# Reshaping a nanobody's interface with an addiction module component

The target was an addiction module component from Actinocorallia, possibly one domain of the full protein. Its site combined a helical face of aromatic and charged residues with the N-terminus and nearby strands.

Target sequence: MYVIRLANGRLRVPYSELTENEEIVQAYREIGPEDEEYSSLMAEAVSEEELVRIKDRWRRDDAALRASFEAWKASSQED

Starting nanobody, numbered sequentially along the chain: DVQLVESGGGLVQPGGSLRLSCAASESILSIGGMAWYRQGPGEQRELVAVIEFFGLRDYADSVKGRFTISRDNAKNMVYLLMSNLRPEDTAVYYCNRNDKVPWGQGTQVTVSS

Predicted structure:
């Protein structure tokens, strides 16, 4: 998950937790220049505009993966 | 290039459970959705389960209802939870994305009495 640079200069940072039921809860936390880790995370952050392009890539990748899976299922059932 | 490392396999009795893990050498967000495959002795590698980046999941009919694929994007991990295992599930299990990255060594799952 990418660190996201917000328009106000703050960062949205991904984190996750594993519950006792083995469910993965994925979320974001927000930090600003007052946090010790801000400078290092800012160096790897992507802009919100860049994130739009990344999400478009992910949608295309999902579509390709889905198509490949459906093709495999069709081939397996016919043979 | 992304490197994938599978783990969590082992020897289990029929009806048992295992949780397989797939660790990526870089963020799996850069490669989108992921899939689990398996290859039994003398067989071709077959697709078992898929998980899209945006959360849609699907399974081969032979494992539907018994296997669950999940992902943890923050930790760069993909999982396959296998339950009610049968001898025919015996195989080396691999993660990949539509054959788009180098295959790892896989993790052996053996289901035997």
């Amino acid at each position: 998950m990418y660190v996201i640079r917000l328009a106000n200069g703050r960062l949205r940072v991904p984190y996750s937790e594993l519950t006792e039921n083995e469910e993965i809860v994925q979320a974001y936390r927000e930090i600003g220049p007052e946090d010790e880790e801000y400078s290092s995370l800012m160096a790897e952050a992507v802009s919100e505009e860049e994130l739009v392009r990344i999400k478009d890539r992910w949608r295309r990748d999902d579509a390709a993966l889905r198509a490949s899976f459906e093709a495999w299922k069709a081939s397996s059932q016919e043979d | 290039d992304v490197q994938l490392v599978e783990s969590g396999g082992g020897l289990v009795q029929p009806g048992g459970s295992l949780r397989l893990s797939c660790a990526a050498s870089e963020s799996i967000l850069s490669i989108g959705g992921m899939a689990w495959y398996r290859q039994g002795p003398g067989e071709q590698r077959e697709l078992v389960a898929v998980i899209e980046f945006f959360g849609l999941r699907d399974y081969a009919d032979s494992v539907k209802g018994r296997f669950t694929i999940s992902r943890d994007n923050a930790k760069n991990m993909v999982y396959l939870l296998m339950s009610n295992l049968r001898p025919e599930d015996t195989a080396v299990y691999y993660c990949n994305r539509n054959d788009k990255v180098p295959w790892g060594q896989g993790t052996q799952v053996t289901v035997s009495s």

Nothing was measured: all structures and effects on binding were computed.

## CDR1, CDR2 and the helical face

The first round combined L29V, G33N and D58T. Binder Leu29 grazed target Tyr2 and Trp58, and Gly33 grazed target Asp62 and Leu65. Binder Asp58 formed a salt bridge with target Arg66 and lay against Phe69, near the similarly charged Glu70. The variant was far inferior by the score and could not be placed reliably. Losing the salt bridge or crowding position 33 may have contributed.

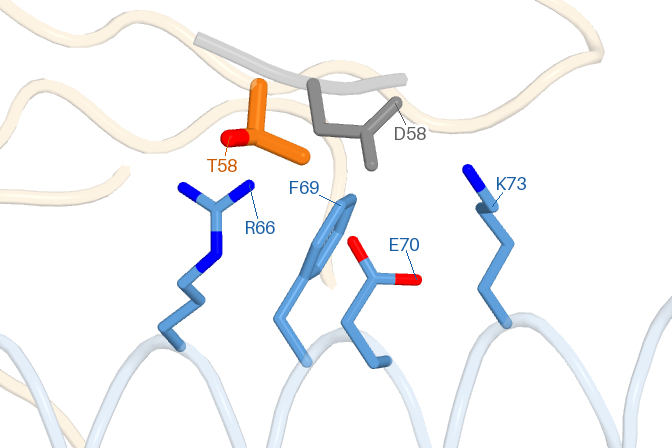
D58T is shown with the old side chain gray, the new one orange, and target Arg66, Phe69, Glu70 and Lys73 blue. Each close-up shows one of several predicted models, with close polar atoms joined by dashes; the discussion ignores those that don't recur across predictions.

Round two paired S30N with E52Y. Binder Ser30 skimmed target Tyr2, Arg57 and Trp58, while Glu52 bridged to target Arg66 but pressed against the negative Asp62. The pair was predicted to diminish binding greatly, and no dependable pose explained why.

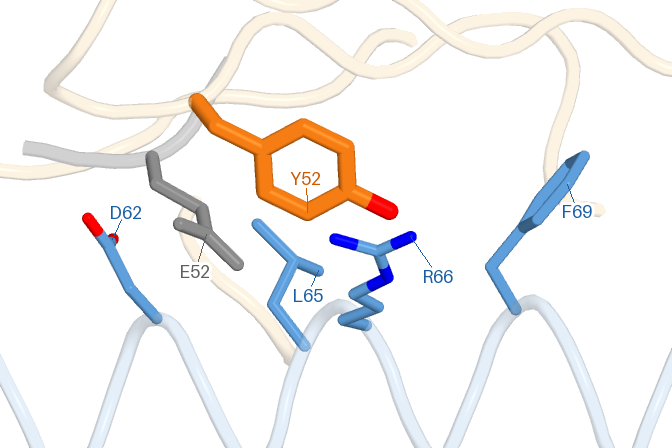
E52Y is shown with target Asp62, Leu65, Arg66 and Phe69.

Next, I28L and V101T changed CDR1 and CDR3 residues that had no lasting target contact. This was a poorer predicted binder, with an uncertain pose. An indirect effect on loop shape was possible.

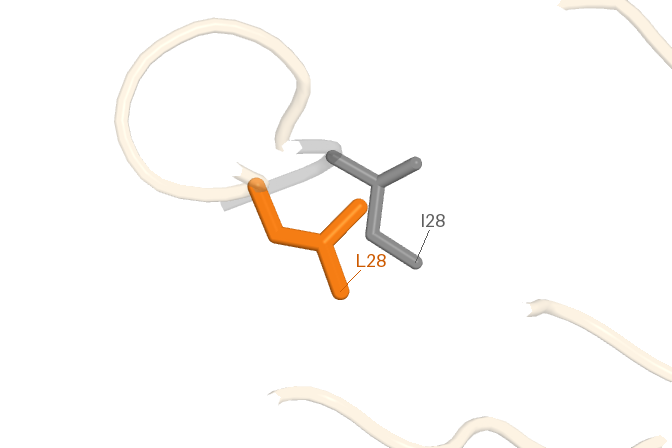
I28L is shown with no target residue close enough to draw.

Round four introduced S27G and F53G. Binder Ser27 brushed target Met1, and Phe53 rested on target Trp58 while hydrogen bonding to Asp62 through the backbone. The result was a much poorer predicted binder with no settled placement. The glycines probably removed packing and loosened the loops.

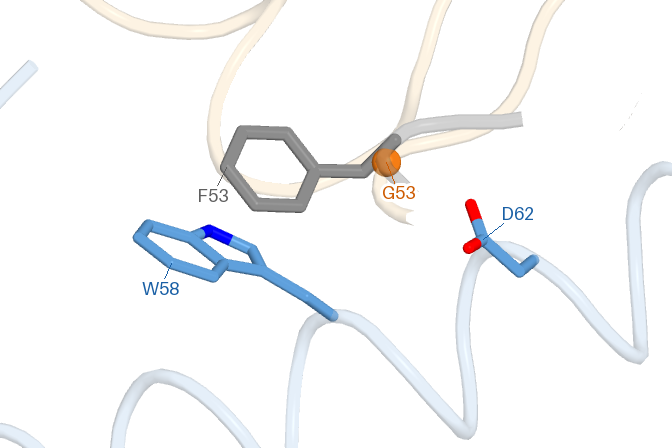
F53G is laid onto the parent's pose beside target Trp58 and Asp62.

Round five brought I31Q, E52Y and F53M. Binder Ile31 lightly touched target Asp61, Glu52 met target Asp62 and Arg66, and Phe53 covered target Trp58. The trio was predicted to boost binding and became the parent sequence. Tyr52 packed against target Asp62, Leu65 and Arg66, Met53 kept its predecessor's contacts and reached target Met1, and Gln31 touched only lightly. Relief of charge repulsion plausibly helped, but given round two, tyrosine seemed to need suitable neighbours, perhaps the flexible methionine or polar glutamine.

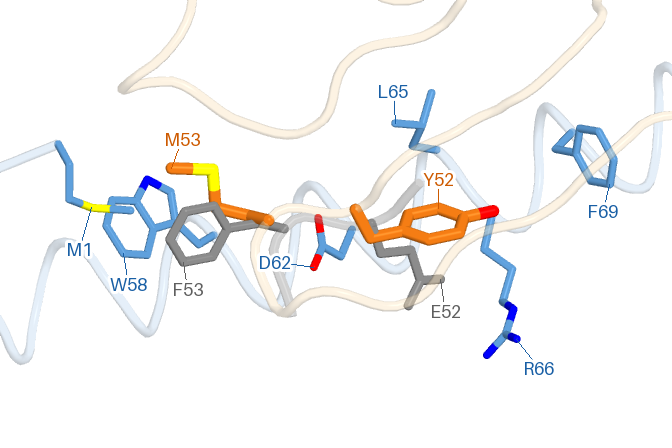
E52Y and F53M are shown with target Met1, Trp58, Asp62, Leu65, Arg66 and Phe69.

## The target's N-terminus and Trp58

In round six, L29F and S30N replaced a leucine now without steady contact and a serine that lay against target Tyr2 and made a backbone hydrogen bond to Trp58. The variant was superior by the score and was carried forward. Asn30 hydrogen bonded to the backbone of target Met1, packed against Met1 and Tyr2, and made backbone hydrogen bonds to Arg57 and Trp58. Phe29 grazed target Met1. Elsewhere, binder Gly33 gained a backbone bond to target Asp61, and the binder's own Asp61 paired with target Lys73. Firmer anchoring of CDR1 was a likely reason.

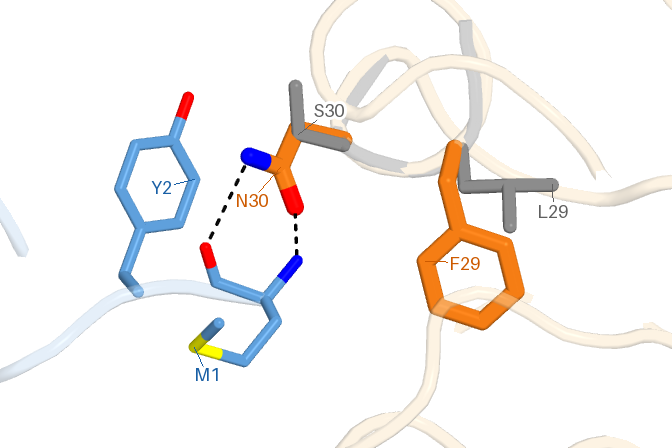
S30N and L29F are shown with target Met1 and Tyr2.

Round seven tried Q31N, F54L and D58Y. Binder Gln31 skimmed target Arg57, Trp58 and Asp61, Phe54 spanned target Lys55, Trp58 and Arg59, and Asp58 lay on target Phe69. The set was inferior by the score. Asn31 gained a hydrogen bond to target Arg57, but Leu54 no longer packed against target Lys55, nor Tyr58 against target Phe69. Lost packing may have outweighed the gains.

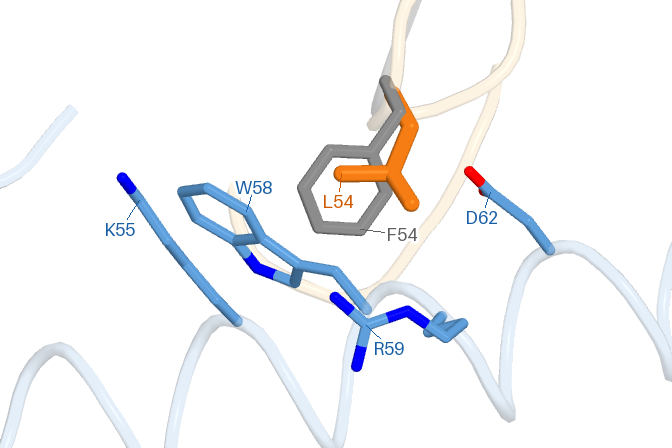
F54L is shown with target Lys55, Trp58, Arg59 and Asp62.

F29L, Q31I and M53Y followed in round eight. Binder Phe29 and Gln31 made glancing contacts, whereas Met53 sat against target Trp58. Binding was predicted to diminish sharply, and no trustworthy pose emerged. As in round two, Tyr52 was combined with Ile31 and an aromatic residue at 53, either of which might have suited it badly.

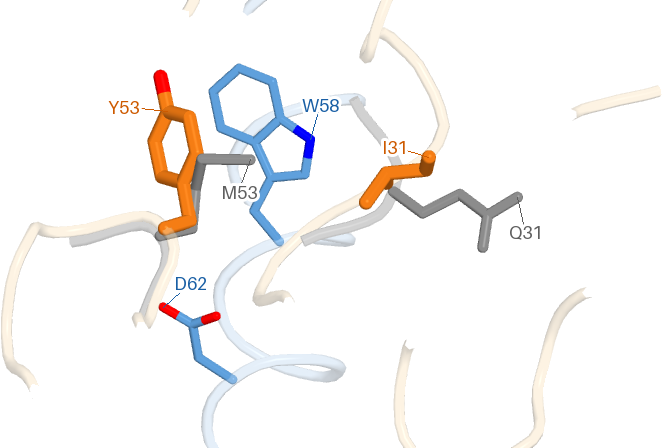
M53Y and Q31I are shown with target Trp58 and Asp62.

Round nine combined N30D, Y52E and F54S. Binder Asn30 held the target's N-terminus, while Tyr52 and Phe54 lay along its helix. This gave a poorer predicted binder. Asp30 preserved the asparagine's contacts, but Glu52 brought back the repulsion with target Asp62 along with the Arg66 salt bridge, and Ser54 kept only the backbone bond to target Asp62. The CDR2 replacements therefore seemed the likelier causes.

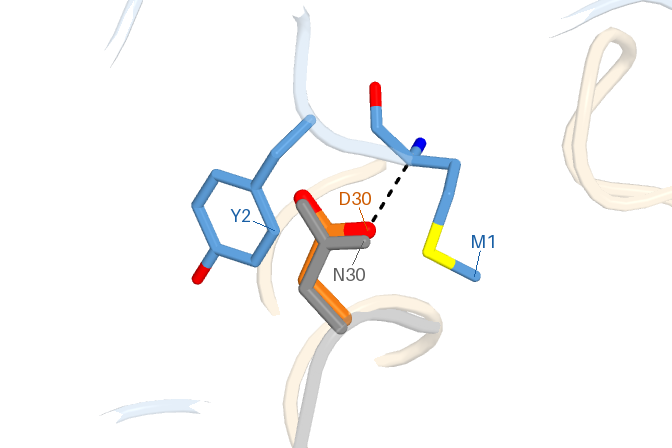
N30D is shown with target Met1 and Tyr2.

## Around target Asp61, Asp62 and Phe69

Round ten made Q31M and G32H, at two residues that grazed target Trp58 and Asp61. The variant was far inferior by the score. His32 hydrogen bonded to target Asp61 and Met31 touched lightly, but framework Asn73 lost its hold on target Gln26. Added bulk in CDR1 may have shifted the nanobody, so that a local bond came at a distant cost.

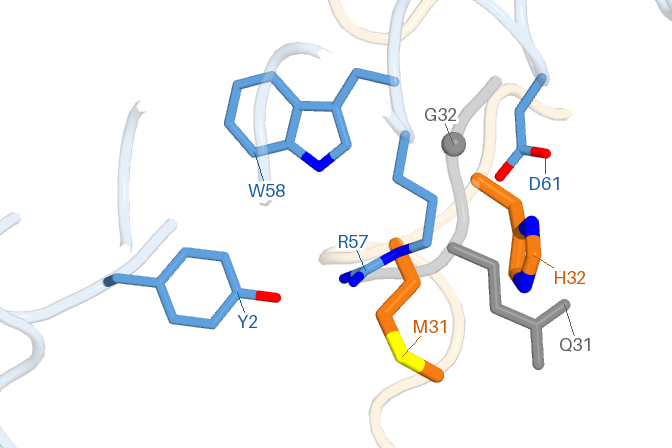
Q31M and G32H are shown with target Tyr2, Arg57, Trp58 and Asp61.

In round eleven came M53L, F54Y and Y59F. Binder Met53 and Phe54 both leaned on target Trp58, and Tyr59 brushed target Phe69. A much poorer predicted binder resulted. Leu53 retained the methionine's contacts, but Tyr54 only skimmed the helix, and target Asp61 lost its bonds to binder Gly33 and Arg97. The extra hydroxyl at 54 perhaps prevented the ring from seating closely.

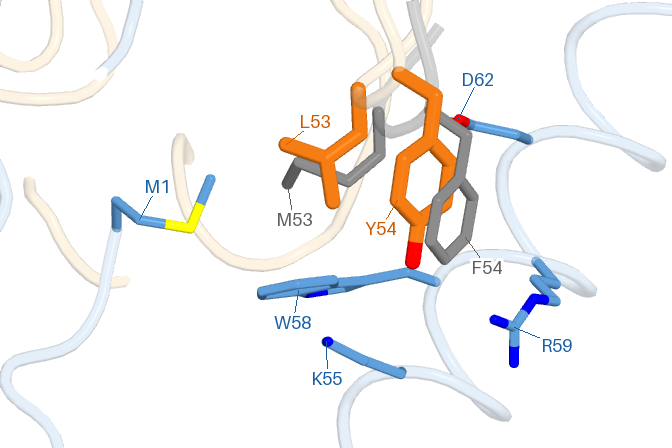
F54Y and M53L are shown with target Met1, Lys55, Trp58, Arg59 and Asp62.

Round twelve introduced E26D, D58L and Y59T. Binder Glu26 sat near target Glu44, Asp58 lay on target Phe69 near Glu70, and Tyr59 grazed that same ring. The replacements were predicted to diminish binding. Leu58 and Thr59 kept similar contacts with the ring, and both like-charge pairings disappeared, so the contacts did not explain the result.

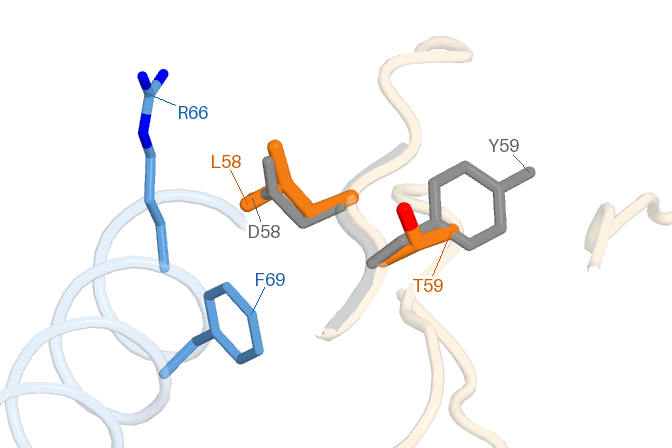
D58L and Y59T are shown with target Arg66 and Phe69.

Round thirteen applied Y52E and M53F, restoring the starting residues where tyrosine had covered target Asp62, Leu65 and Arg66 and methionine had met Trp58. This was far inferior by the score. Phe53 still packed against target Trp58, while Glu52 regained its salt bridge but left target Leu65 and again faced Asp62. A neutral ring apparently suited this mixed-charge patch better, although the two replacements were not separated.

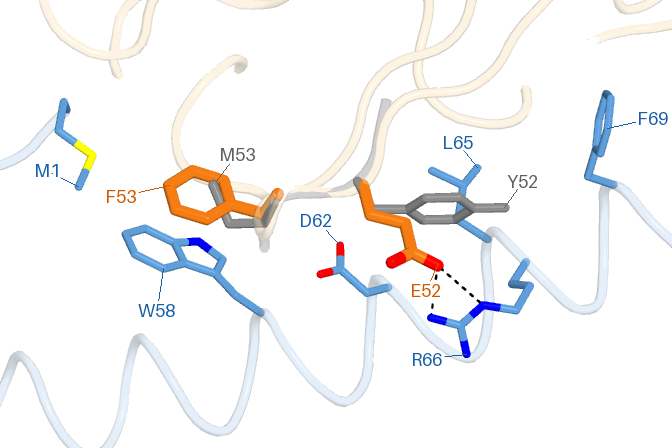
Y52E and M53F are shown with target Met1, Trp58, Asp62, Leu65, Arg66 and Phe69.

G32D, F54H and D58E made up round fourteen. Binder Gly32 lay near target Asp61, Phe54 against target Lys55, Trp58 and Arg59, and Asp58 against target Phe69. The variant was a far poorer predicted binder, without a reliable pose. An acid beside target Asp61, or a more polar ring at 54, could have been responsible.

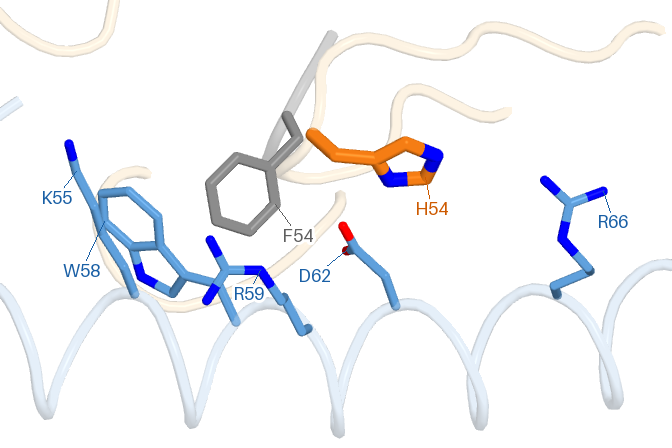
F54H is shown with target Lys55, Trp58, Arg59, Asp62 and Arg66.

Round fifteen tried N30G, Y52M and M53Y, at residues engaging the target's N-terminus, Leu65 region and Trp58, respectively. Binding was predicted to diminish greatly. The complex could not be modelled confidently, possibly because several anchors were disturbed together.

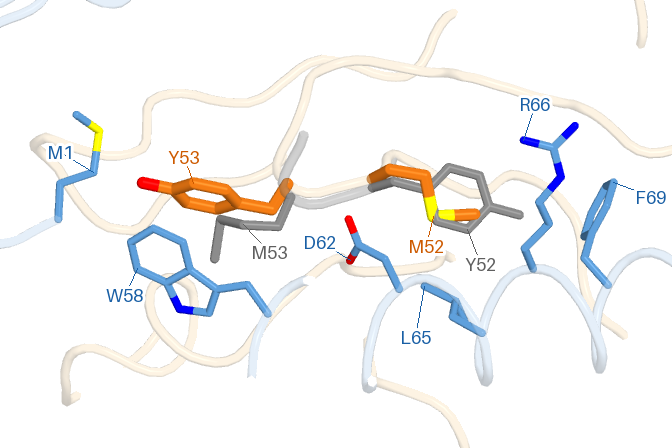
Y52M and M53Y are shown with target Met1, Trp58, Asp62, Leu65, Arg66 and Phe69.

## The flanks of CDR1 and the adjoining CDR2

Round sixteen combined E26M, M34L and K100N. Binder Glu26 faced the like charge of target Glu44, Met34 grazed target Leu65, and Lys100 had no stable contact. The variant was a better predicted binder and became the parent sequence. Met26 lightly touched target Met1 and Glu44, contacts at 34 and 100 were unchanged, and binder Asp58 regained its salt bridge to target Arg66. Removing repulsion may have helped, though that had not sufficed in round twelve, and no replacement was tested alone.

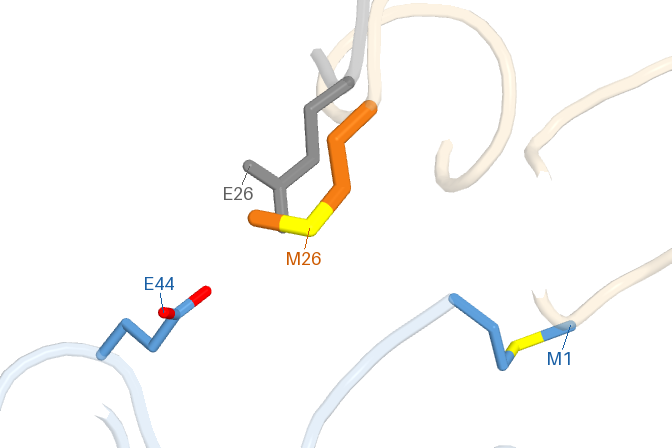
E26M is shown with target Met1 and Glu44.

Round seventeen brought N30M, G33N and L34T. Binder Asn30 bonded to target Met1, Gly33 bonded to target Asp61, and Leu34 brushed target Leu65. The set was far inferior by the score, with its placement unresolved. Methionine could not reproduce the amide's hydrogen bonding, and position 33 may have lacked room for a side chain, as in round one.

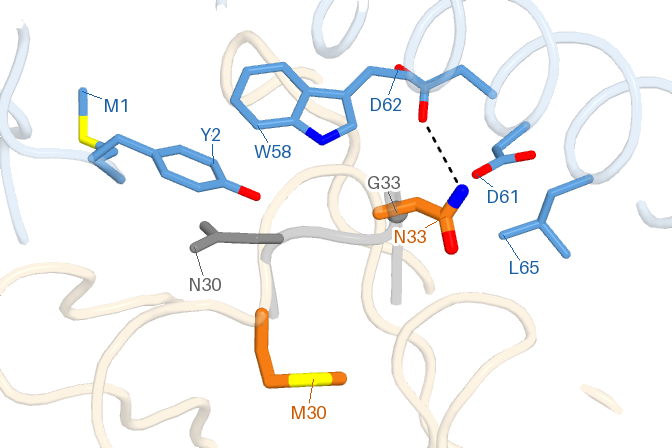
G33N and N30M are shown with target Met1, Tyr2, Trp58, Asp61, Asp62 and Leu65.

Round eighteen made Q31I, M53D and D58V. Binder Gln31 skimmed target Trp58 and Asp61, Met53 rested on that tryptophan, and Asp58 engaged target Arg66 and Phe69. This was a much poorer predicted binder with no credible pose. Placing an acid near target Asp62 and removing the salt bridge were both plausible causes.

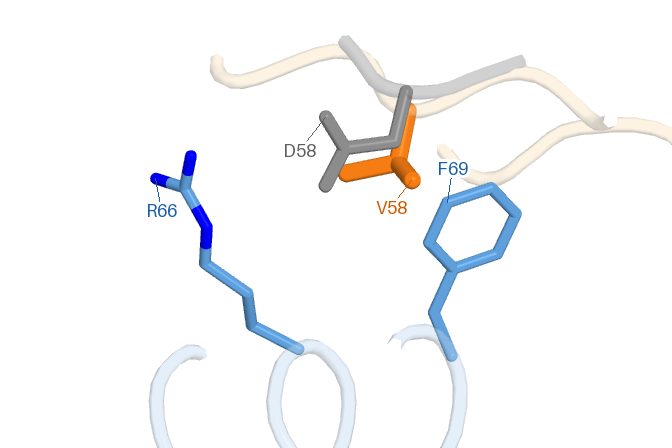
D58V is laid onto the parent's pose beside target Arg66 and Phe69.

## The whole interface

The best design came from round sixteen and carried E26M, L29F, S30N, I31Q, M34L, E52Y, F53M and K100N. It was far superior to the start by the score, and its interface was predicted with moderate confidence.

Final sequence: DVQLVESGGGLVQPGGSLRLSCAASMSIFNQGGLAWYRQGPGEQRELVAVIYMFGLRDYADSVKGRFTISRDNAKNMVYLLMSNLRPEDTAVYYCNRNDNVPWGQGTQVTVSS

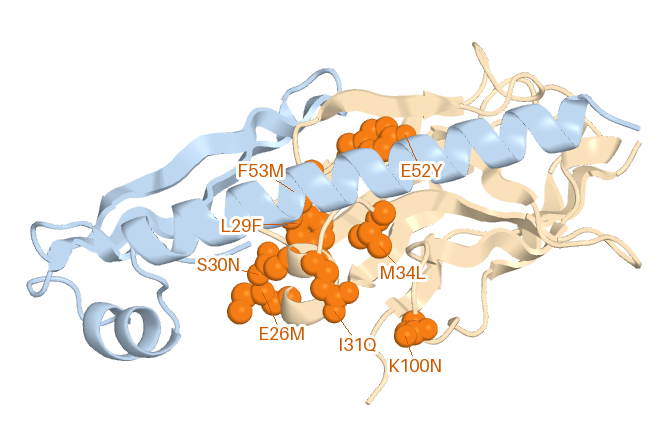
The final complex is shown with the target pale blue, the binder pale orange and the changed side chains as orange spheres.

The predictions favored uncharged packing residues in CDR2: Tyr52 across target Asp62, Leu65 and Arg66, flexible Met53 on target Trp58, and Phe54 against target Lys55, Trp58 and Arg59. In CDR1 they favored hydrogen-bonding Asn30 at the target's N-terminus, polar Gln31, glycines at 32 and 33, and possibly a neutral residue at 26. Binder Asp58 and Arg97 supplied salt bridges to target Arg66 and Asp61. The unchanged framework also contributed, with Leu47 on target Phe69 and Trp72, and binder residues 71 to 74 along the strands.

The predictions disfavored designs with acids at 52 or 53, side chains at 32 or 33, or substitutes for Phe54 or Asp58. These preferences all came from grouped replacements and depended on context: Asn30 and Tyr52 fared badly together in the starting sequence, yet both belonged to the best design.